# Mutations in a minibinder against a cytidyltransferase-like protein

A phenylalanine on a strand, with valines nearby and charged residues around them, marked the binding site on a bacterial cytidyltransferase-like domain-containing protein. A helical minibinder of 70 residues faced it with its second and third helices.

Target sequence: MFKLLKIVKVVMVFGAFDGLHPGHLHFFREAKKFGDFLVVSVGTDKNVEKIKGKKPLFHQDERLDLVRECKFVDNAVIGAESEFYDHIKSFKPDVICLGYDQWAKEDEVRGELDKVGLKSTVIKRLKAYEPLRAKSTITKQNSVDF

Starting binder: SELEELMRAIRETIEELERKIKEKPTEQLEKLLRILKMYLKQLEETGYVLPHKRERAMKRIEKAKEAIAQ

The predicted pose of the binder on its target:
Amino acid sequence: MFKLLKIVKVVMVFGAFDGLHPGHLHFFREAKKFGDFLVVSVGTDKNVEKIKGKKPLFHQDERLDLVRECKFVDNAVIGAESEFYDHIKSFKPDVICLGYDQWAKEDEVRGELDKVGLKSTVIKRLKAYEPLRAKSTITKQNSVDF
Amino acid sequence: SELEELMRAIRETIEELERKIKEKPTEQLEKLLRILKMYLKQLEETGYVLPHKRERAMKRIEKAKEAIAQ
């Protein structure tokens, strides 16, 4: 029996994911809404330290292992120390989701994606996870540590 | 083991995809190839697969075989 196949959409997200919490799980769930296959790029220890000014609580392999156990995550990898956009190009994502607080500006990301030939990749900025105030203070602080 | 059987099925399907792509490349076939290669690499690195993720991988193998048959 012949049937029409849908084209698979690949979604890619990035972060340190240093000690998983509800904000990270919400982020993965929201990103998965934009496609069929979610790839998570986990920041290297070196890059996390450079961005946050301190060493992560968990080594990159431990952070990778935690992310790989998440239900909505189809594939998780250690990110590149350099050549970040060549790393992205190797996955050819249809959608890239950024957290509300990630330092990368959308126009800069667009320019760099275009340089590596990913002109059709869509960029989505996702909202922060905000449960009730009393329960969300620590989670909100941790979700800004992408 | 179940892991070894899954990895064998993925490798075989990758080879089938590569042959079909040489004959008649399409965007869908190339995406399925990239996805299966991502699965294989992750399985080689972890040495295990969770049951629900094994089921997901098997569905993607089926999708790839359907695409090859077209």

All structures and effects on binding were a prediction model's presumably reasonable guesses, not measurements. Each mutant was compared with the baseline, meaning the best design up to that point.

## Leu32Val

The binder bearing Leu32Val was predicted to stick as well as the baseline. On helix 2, Leu32 had only grazed target Val8, so the shorter valine, which made no lasting contact, probably had little to lose. The mutation was not kept.

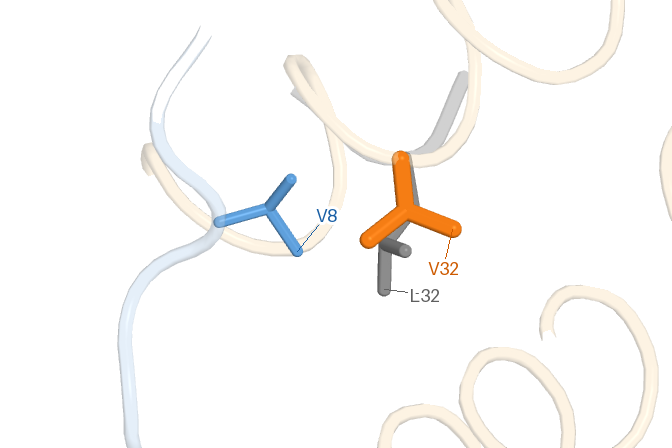
Leu32Val beside target Val8, with the old side chain gray, the new one orange and target residues blue. In every panel, a dashed line is a polar contact in that particular model; the description keeps to bonds found in a majority of the models.

## Lys31Arg and Ala67Ile

There was reason to expect neither stronger nor weaker binding from Lys31Arg with Ala67Ile. On helix 2, arginine preserved lysine's salt bridge to target Asp94 and hydrogen bond to the Val8 backbone. On helix 3, isoleucine rested against target Leu5, which alanine had hardly reached. Neither was retained.

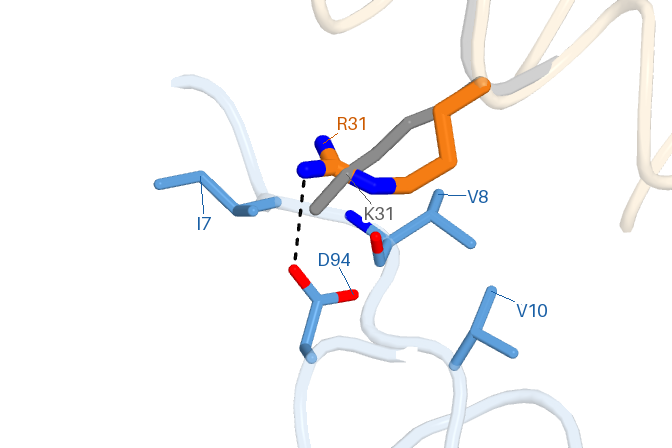
Lys31Arg with target Ile7, Val8, Val10 and Asp94.

## Tyr48Asp

Tyr48Asp seemed to hurt predicted binding and was dropped. From the loop between the helices, tyrosine had lain against target Glu69 and hydrogen-bonded to it. Aspartate did neither, plausibly because it was short and shared the glutamate's charge.

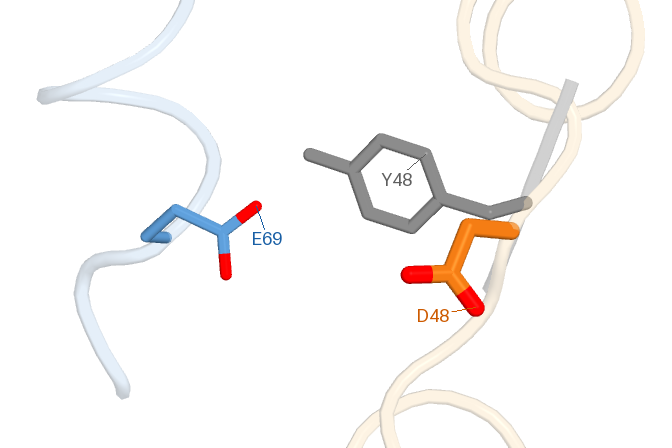
Tyr48Asp with target Glu69.

## Gln28Trp and Glu66Ala

The mutant bearing Gln28Trp and Glu66Ala stuck less well in the model and was set aside. On helix 2, position 28 traded a hydrogen bond to the backbone of target Lys6 for contact with Leu5. On helix 3, position 66 lost its faint touch on that leucine. Either mutation could have been responsible.

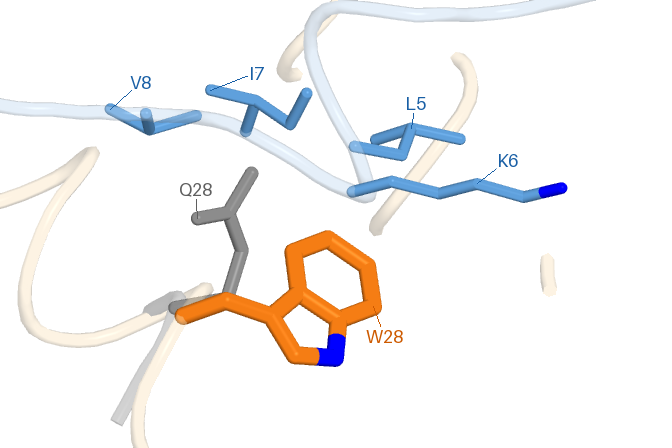
Gln28Trp with target Leu5, Lys6, Ile7 and Val8.

## Ile35Lys

Far weaker binding was expected from Ile35Lys, which was rejected. In the middle of helix 2, isoleucine had nestled against target Val8, Val10 and Phe37. With lysine, the binder could not be placed reliably on the target. The likely reason was the cost of burying a charge on a hydrophobic patch.

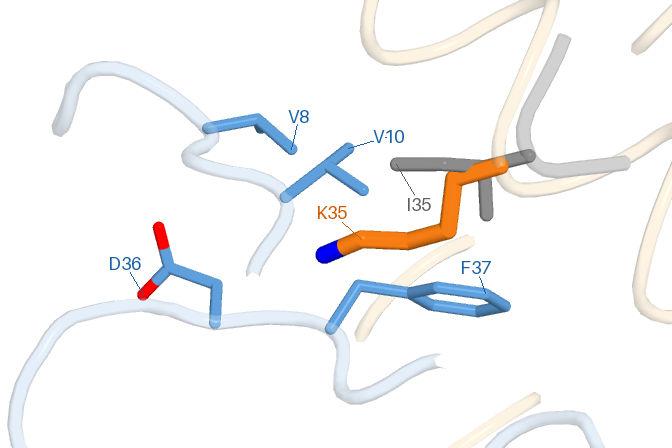
Ile35Lys with target Val8, Val10, Asp36 and Phe37.

## Lys53Ile and Arg56Ser

Lys53Ile with Arg56Ser appeared to help modelled binding, and both entered the baseline. On helix 3, Lys53 had hydrogen-bonded to the backbone of target Arg68, Cys70 and Val73. Arg56 had bonded to the backbone of target Lys71 and paired with Asp74, but sat near the target's positive Lys32.

Afterwards, isoleucine leaned on target Asp74 and serine hydrogen-bonded to it. Binder His52 took over the backbone bonds to Arg68 and Cys70, although binder Tyr48 and Arg60 lost contacts. Relief of charge repulsion and the recruitment of His52 may have contributed, but neither mutation was tested alone.

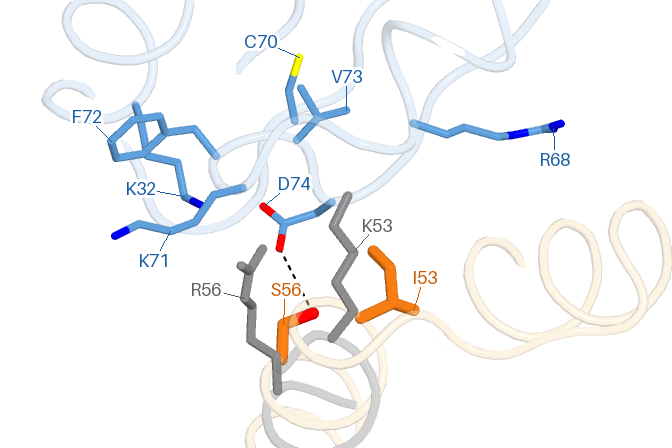
Lys53Ile and Arg56Ser with target Lys32, Arg68, Cys70, Lys71, Val73 and Asp74.

## Glu66Phe

The binder carrying Glu66Phe was predicted to hold more tightly and became the baseline. Glutamate had made no stable contact from late in helix 3, whereas phenylalanine settled against target Leu4 and Leu5. These nonpolar side chains probably suited the ring. Binder Glu62 also came to rest on Leu4.

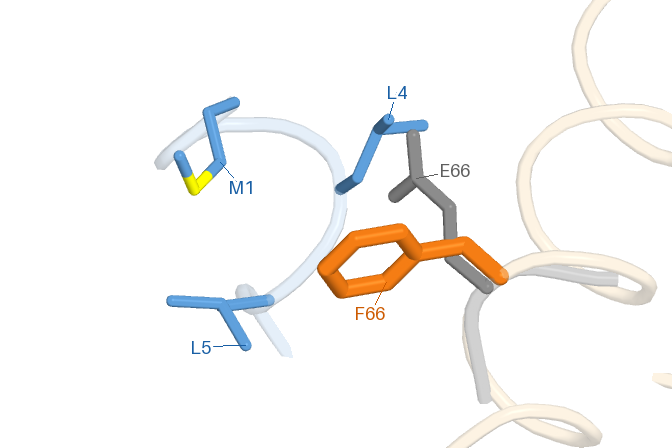
Glu66Phe with target Met1, Leu4 and Leu5.

## Glu62Tyr

There was reason to expect much weaker binding from Glu62Tyr, so glutamate stayed. This helix 3 position lost its contact with target Leu4, and binder Leu50 parted from target Arg68. These modest changes did not explain so large a drop.

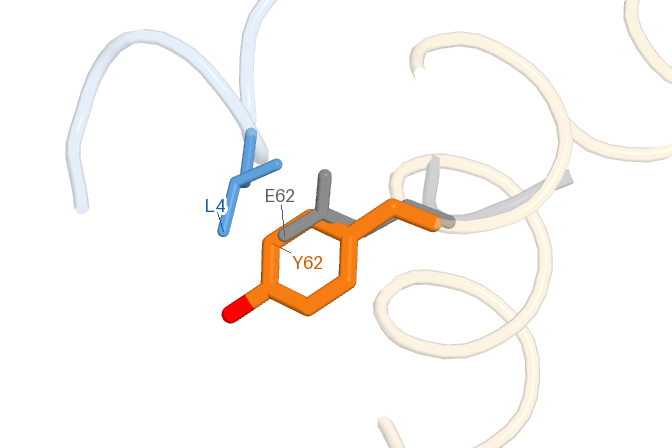
Glu62Tyr with target Leu4.

## Leu50Asn and His52Gln

Leu50Asn with His52Gln looked harmful to computed binding, and the pair was discarded. In the loop, asparagine replaced leucine's packing against target Arg68 and Glu69 with a hydrogen bond to Glu69. Early in helix 3, glutamine kept only a contact with target Lys71, losing histidine's bonds to the backbone of Arg68, Cys70 and Val73. A rigid ring may have fitted that backbone better, though the two effects were not separated.

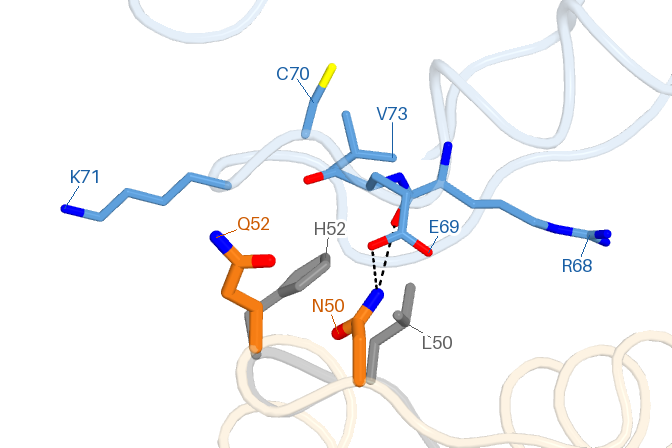
Leu50Asn and His52Gln with target Arg68, Glu69, Cys70, Lys71 and Val73.

## Gln42Glu

With Gln42Glu, the modelled binder stuck about as well as the baseline, which stood. On helix 2, glutamate preserved the contact with target Arg68 and the bond to the Ala76 backbone, adding a salt bridge to Arg68 and a hydrogen bond to Asn75. The cost of stripping water from the charge may have offset these additions.

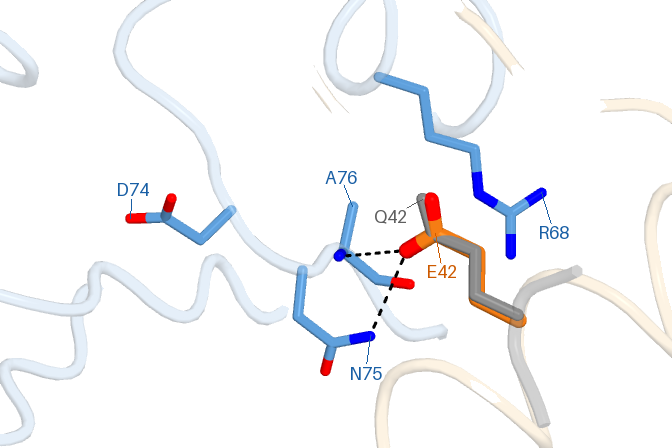
Gln42Glu with target Arg68, Asp74, Asn75 and Ala76.

## Lys31Asn and Leu32Phe

Lys31Asn with Leu32Phe was expected to weaken binding and was not adopted. Asparagine still touched target Ile7 and bonded to the Val8 backbone, but lacked the salt bridge to Asp94. Phenylalanine found no steady partner, and binder Gln28 lost its backbone bonds. Since arginine had been tolerated at position 31, the missing charge was a plausible cause, as was the added bulk next door.

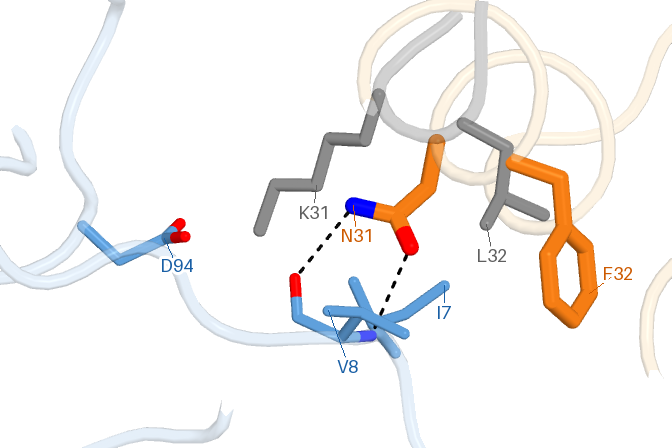
Lys31Asn and Leu32Phe with target Ile7, Val8 and Asp94.

## Glu45Asp

Glu45Asp seemed not to matter for predicted binding and was left out. Near the end of helix 2, the shorter acid lost the salt bridge to target Arg68. That pairing presumably contributed little, as is common where water competes for the charges.

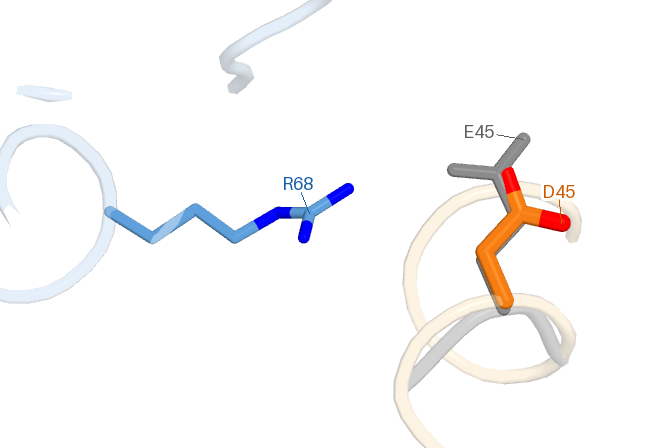
Glu45Asp with target Arg68.

## Arg60His

The Arg60His mutant was computed to stick better than the baseline and replaced it. On helix 3, histidine maintained arginine's hydrogen bond to the backbone of target Asp36 and also lay against Phe37. A compact polar ring probably suited both jobs. Binder Gln28, Lys31 and Leu32 closed onto target Val8, while binder Lys63 lost its backbone bonds.

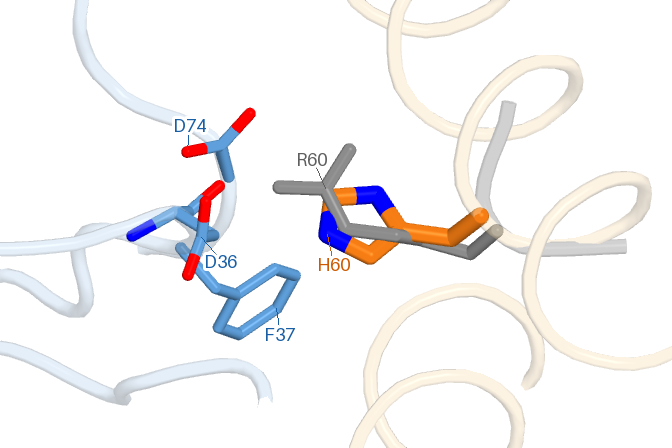
Arg60His with target Asp36, Phe37 and Asp74.

## Tyr39Lys and Phe66Glu

Weaker binding was expected from Tyr39Lys with Phe66Glu, and neither was carried forward. On helix 2, lysine still met target Phe37 but lost tyrosine's packing and hydrogen bond with Asp74. Position 66 shifted from target Leu4 to Leu5. Because this reversed an earlier favorable mutation, the loss could not be pinned on Tyr39Lys.

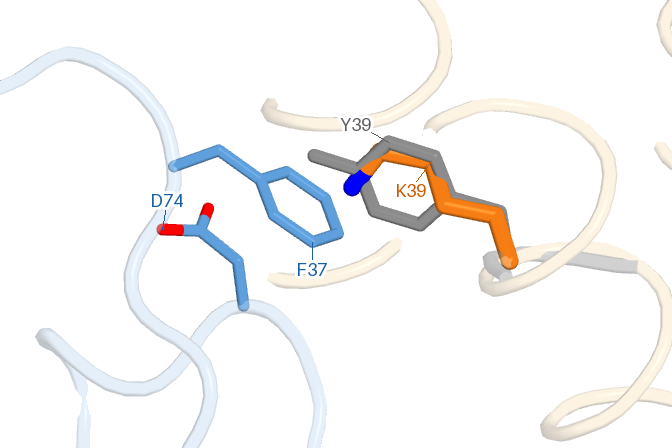
Tyr39Lys with target Phe37 and Asp74.

## Gln42Leu

Gln42Leu made no apparent difference to modelled binding, so glutamine remained. Leucine stayed against target Arg68 but gave up hydrogen bonds to Asn75 and the backbone of Asp74 and Ala76. Together with Gln42Glu, this suggested that polar bonds here brought little net benefit.

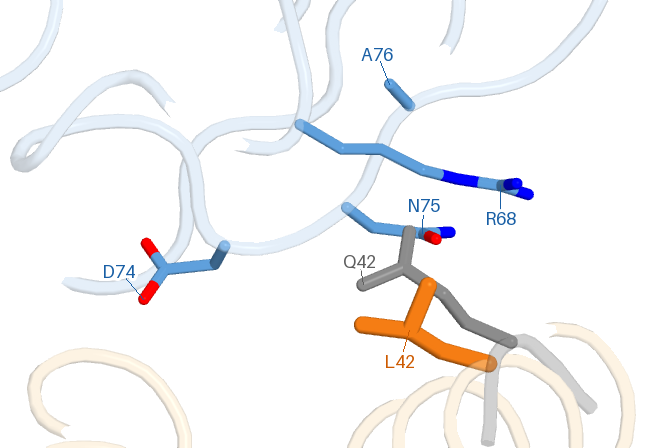
Gln42Leu with target Arg68, Asp74, Asn75 and Ala76.

## Gln28Ser and Arg34Tyr

The binder bearing Gln28Ser and Arg34Tyr, both on helix 2, was predicted to hold less well and was dropped. Serine touched target Leu5 but lost glutamine's packing on Ile7 and Val8 and its backbone bonds to Lys6 and Val8. Tyrosine removed a positive charge near target Lys92 and bonded to the backbone of Ser90 and Phe91. Binder Lys31 and Phe66 also lost contacts, so loosening along the target's N-terminal stretch may have outweighed the gains.

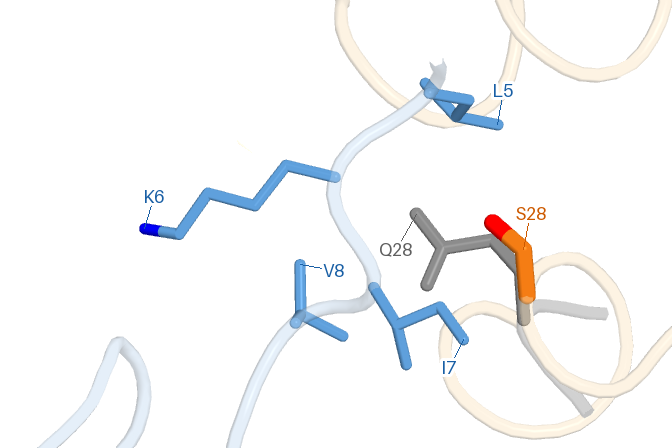
Gln28Ser with target Leu5, Lys6, Ile7 and Val8.

## Gln28Met

Gln28Met was expected to leave binding about unchanged and was not kept. Methionine lay against target Val8 without glutamine's backbone bonds. Those bonds therefore seemed dispensable, and their loss alone was unlikely to explain the tryptophan and serine mutants, each of which carried a second mutation.

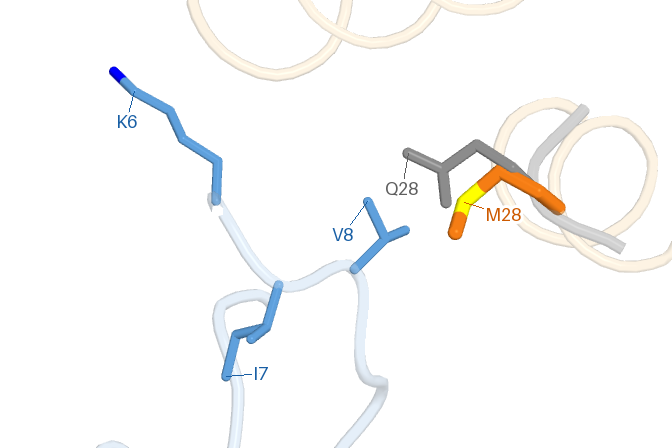
Gln28Met with target Lys6, Ile7 and Val8.

## The resulting design

The best design carried Lys53Ile, Arg56Ser, Arg60His and Glu66Phe. It was predicted to bind far better than the start, with a confidently modelled interface.

Final binder: SELEELMRAIRETIEELERKIKEKPTEQLEKLLRILKMYLKQLEETGYVLPHIRESAMKHIEKAKFAIAQ

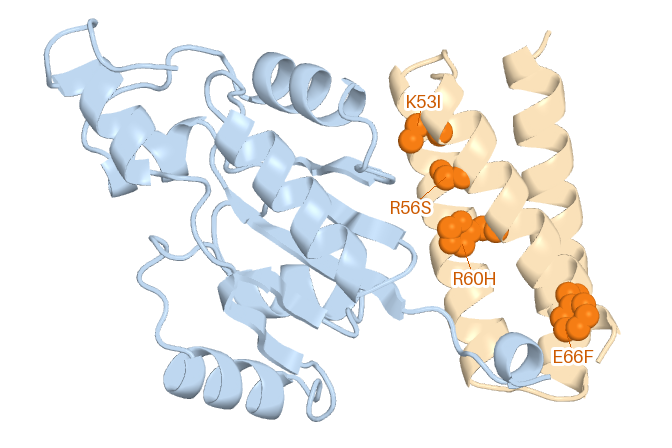
The whole final complex, with the target pale blue, the binder pale orange and side chains that differ from the start as orange spheres.

## What the target asked of a binder

The predictions favored a hydrophobic center, with binder Ile35 on target Val8, Val10 and Phe37, and binder Met38, Tyr39 and His60 around that phenylalanine. On one flank, they favored an aromatic residue at binder position 66 against target Leu4, and possibly a positive residue at 31 facing Asp94. On the other, they favored Ile53 and Ser56 together beside target Asp74, with binder Leu50 on Glu69 and binder His52 bonding to the target's backbone.

Binder positions 42 and 45 tolerated the replacements tried, as did 28 with methionine and 32 with valine. The predictions argued against aspartate at 48 near target Glu69, and most strongly against tyrosine at 62 and lysine in the hydrophobic center at 35.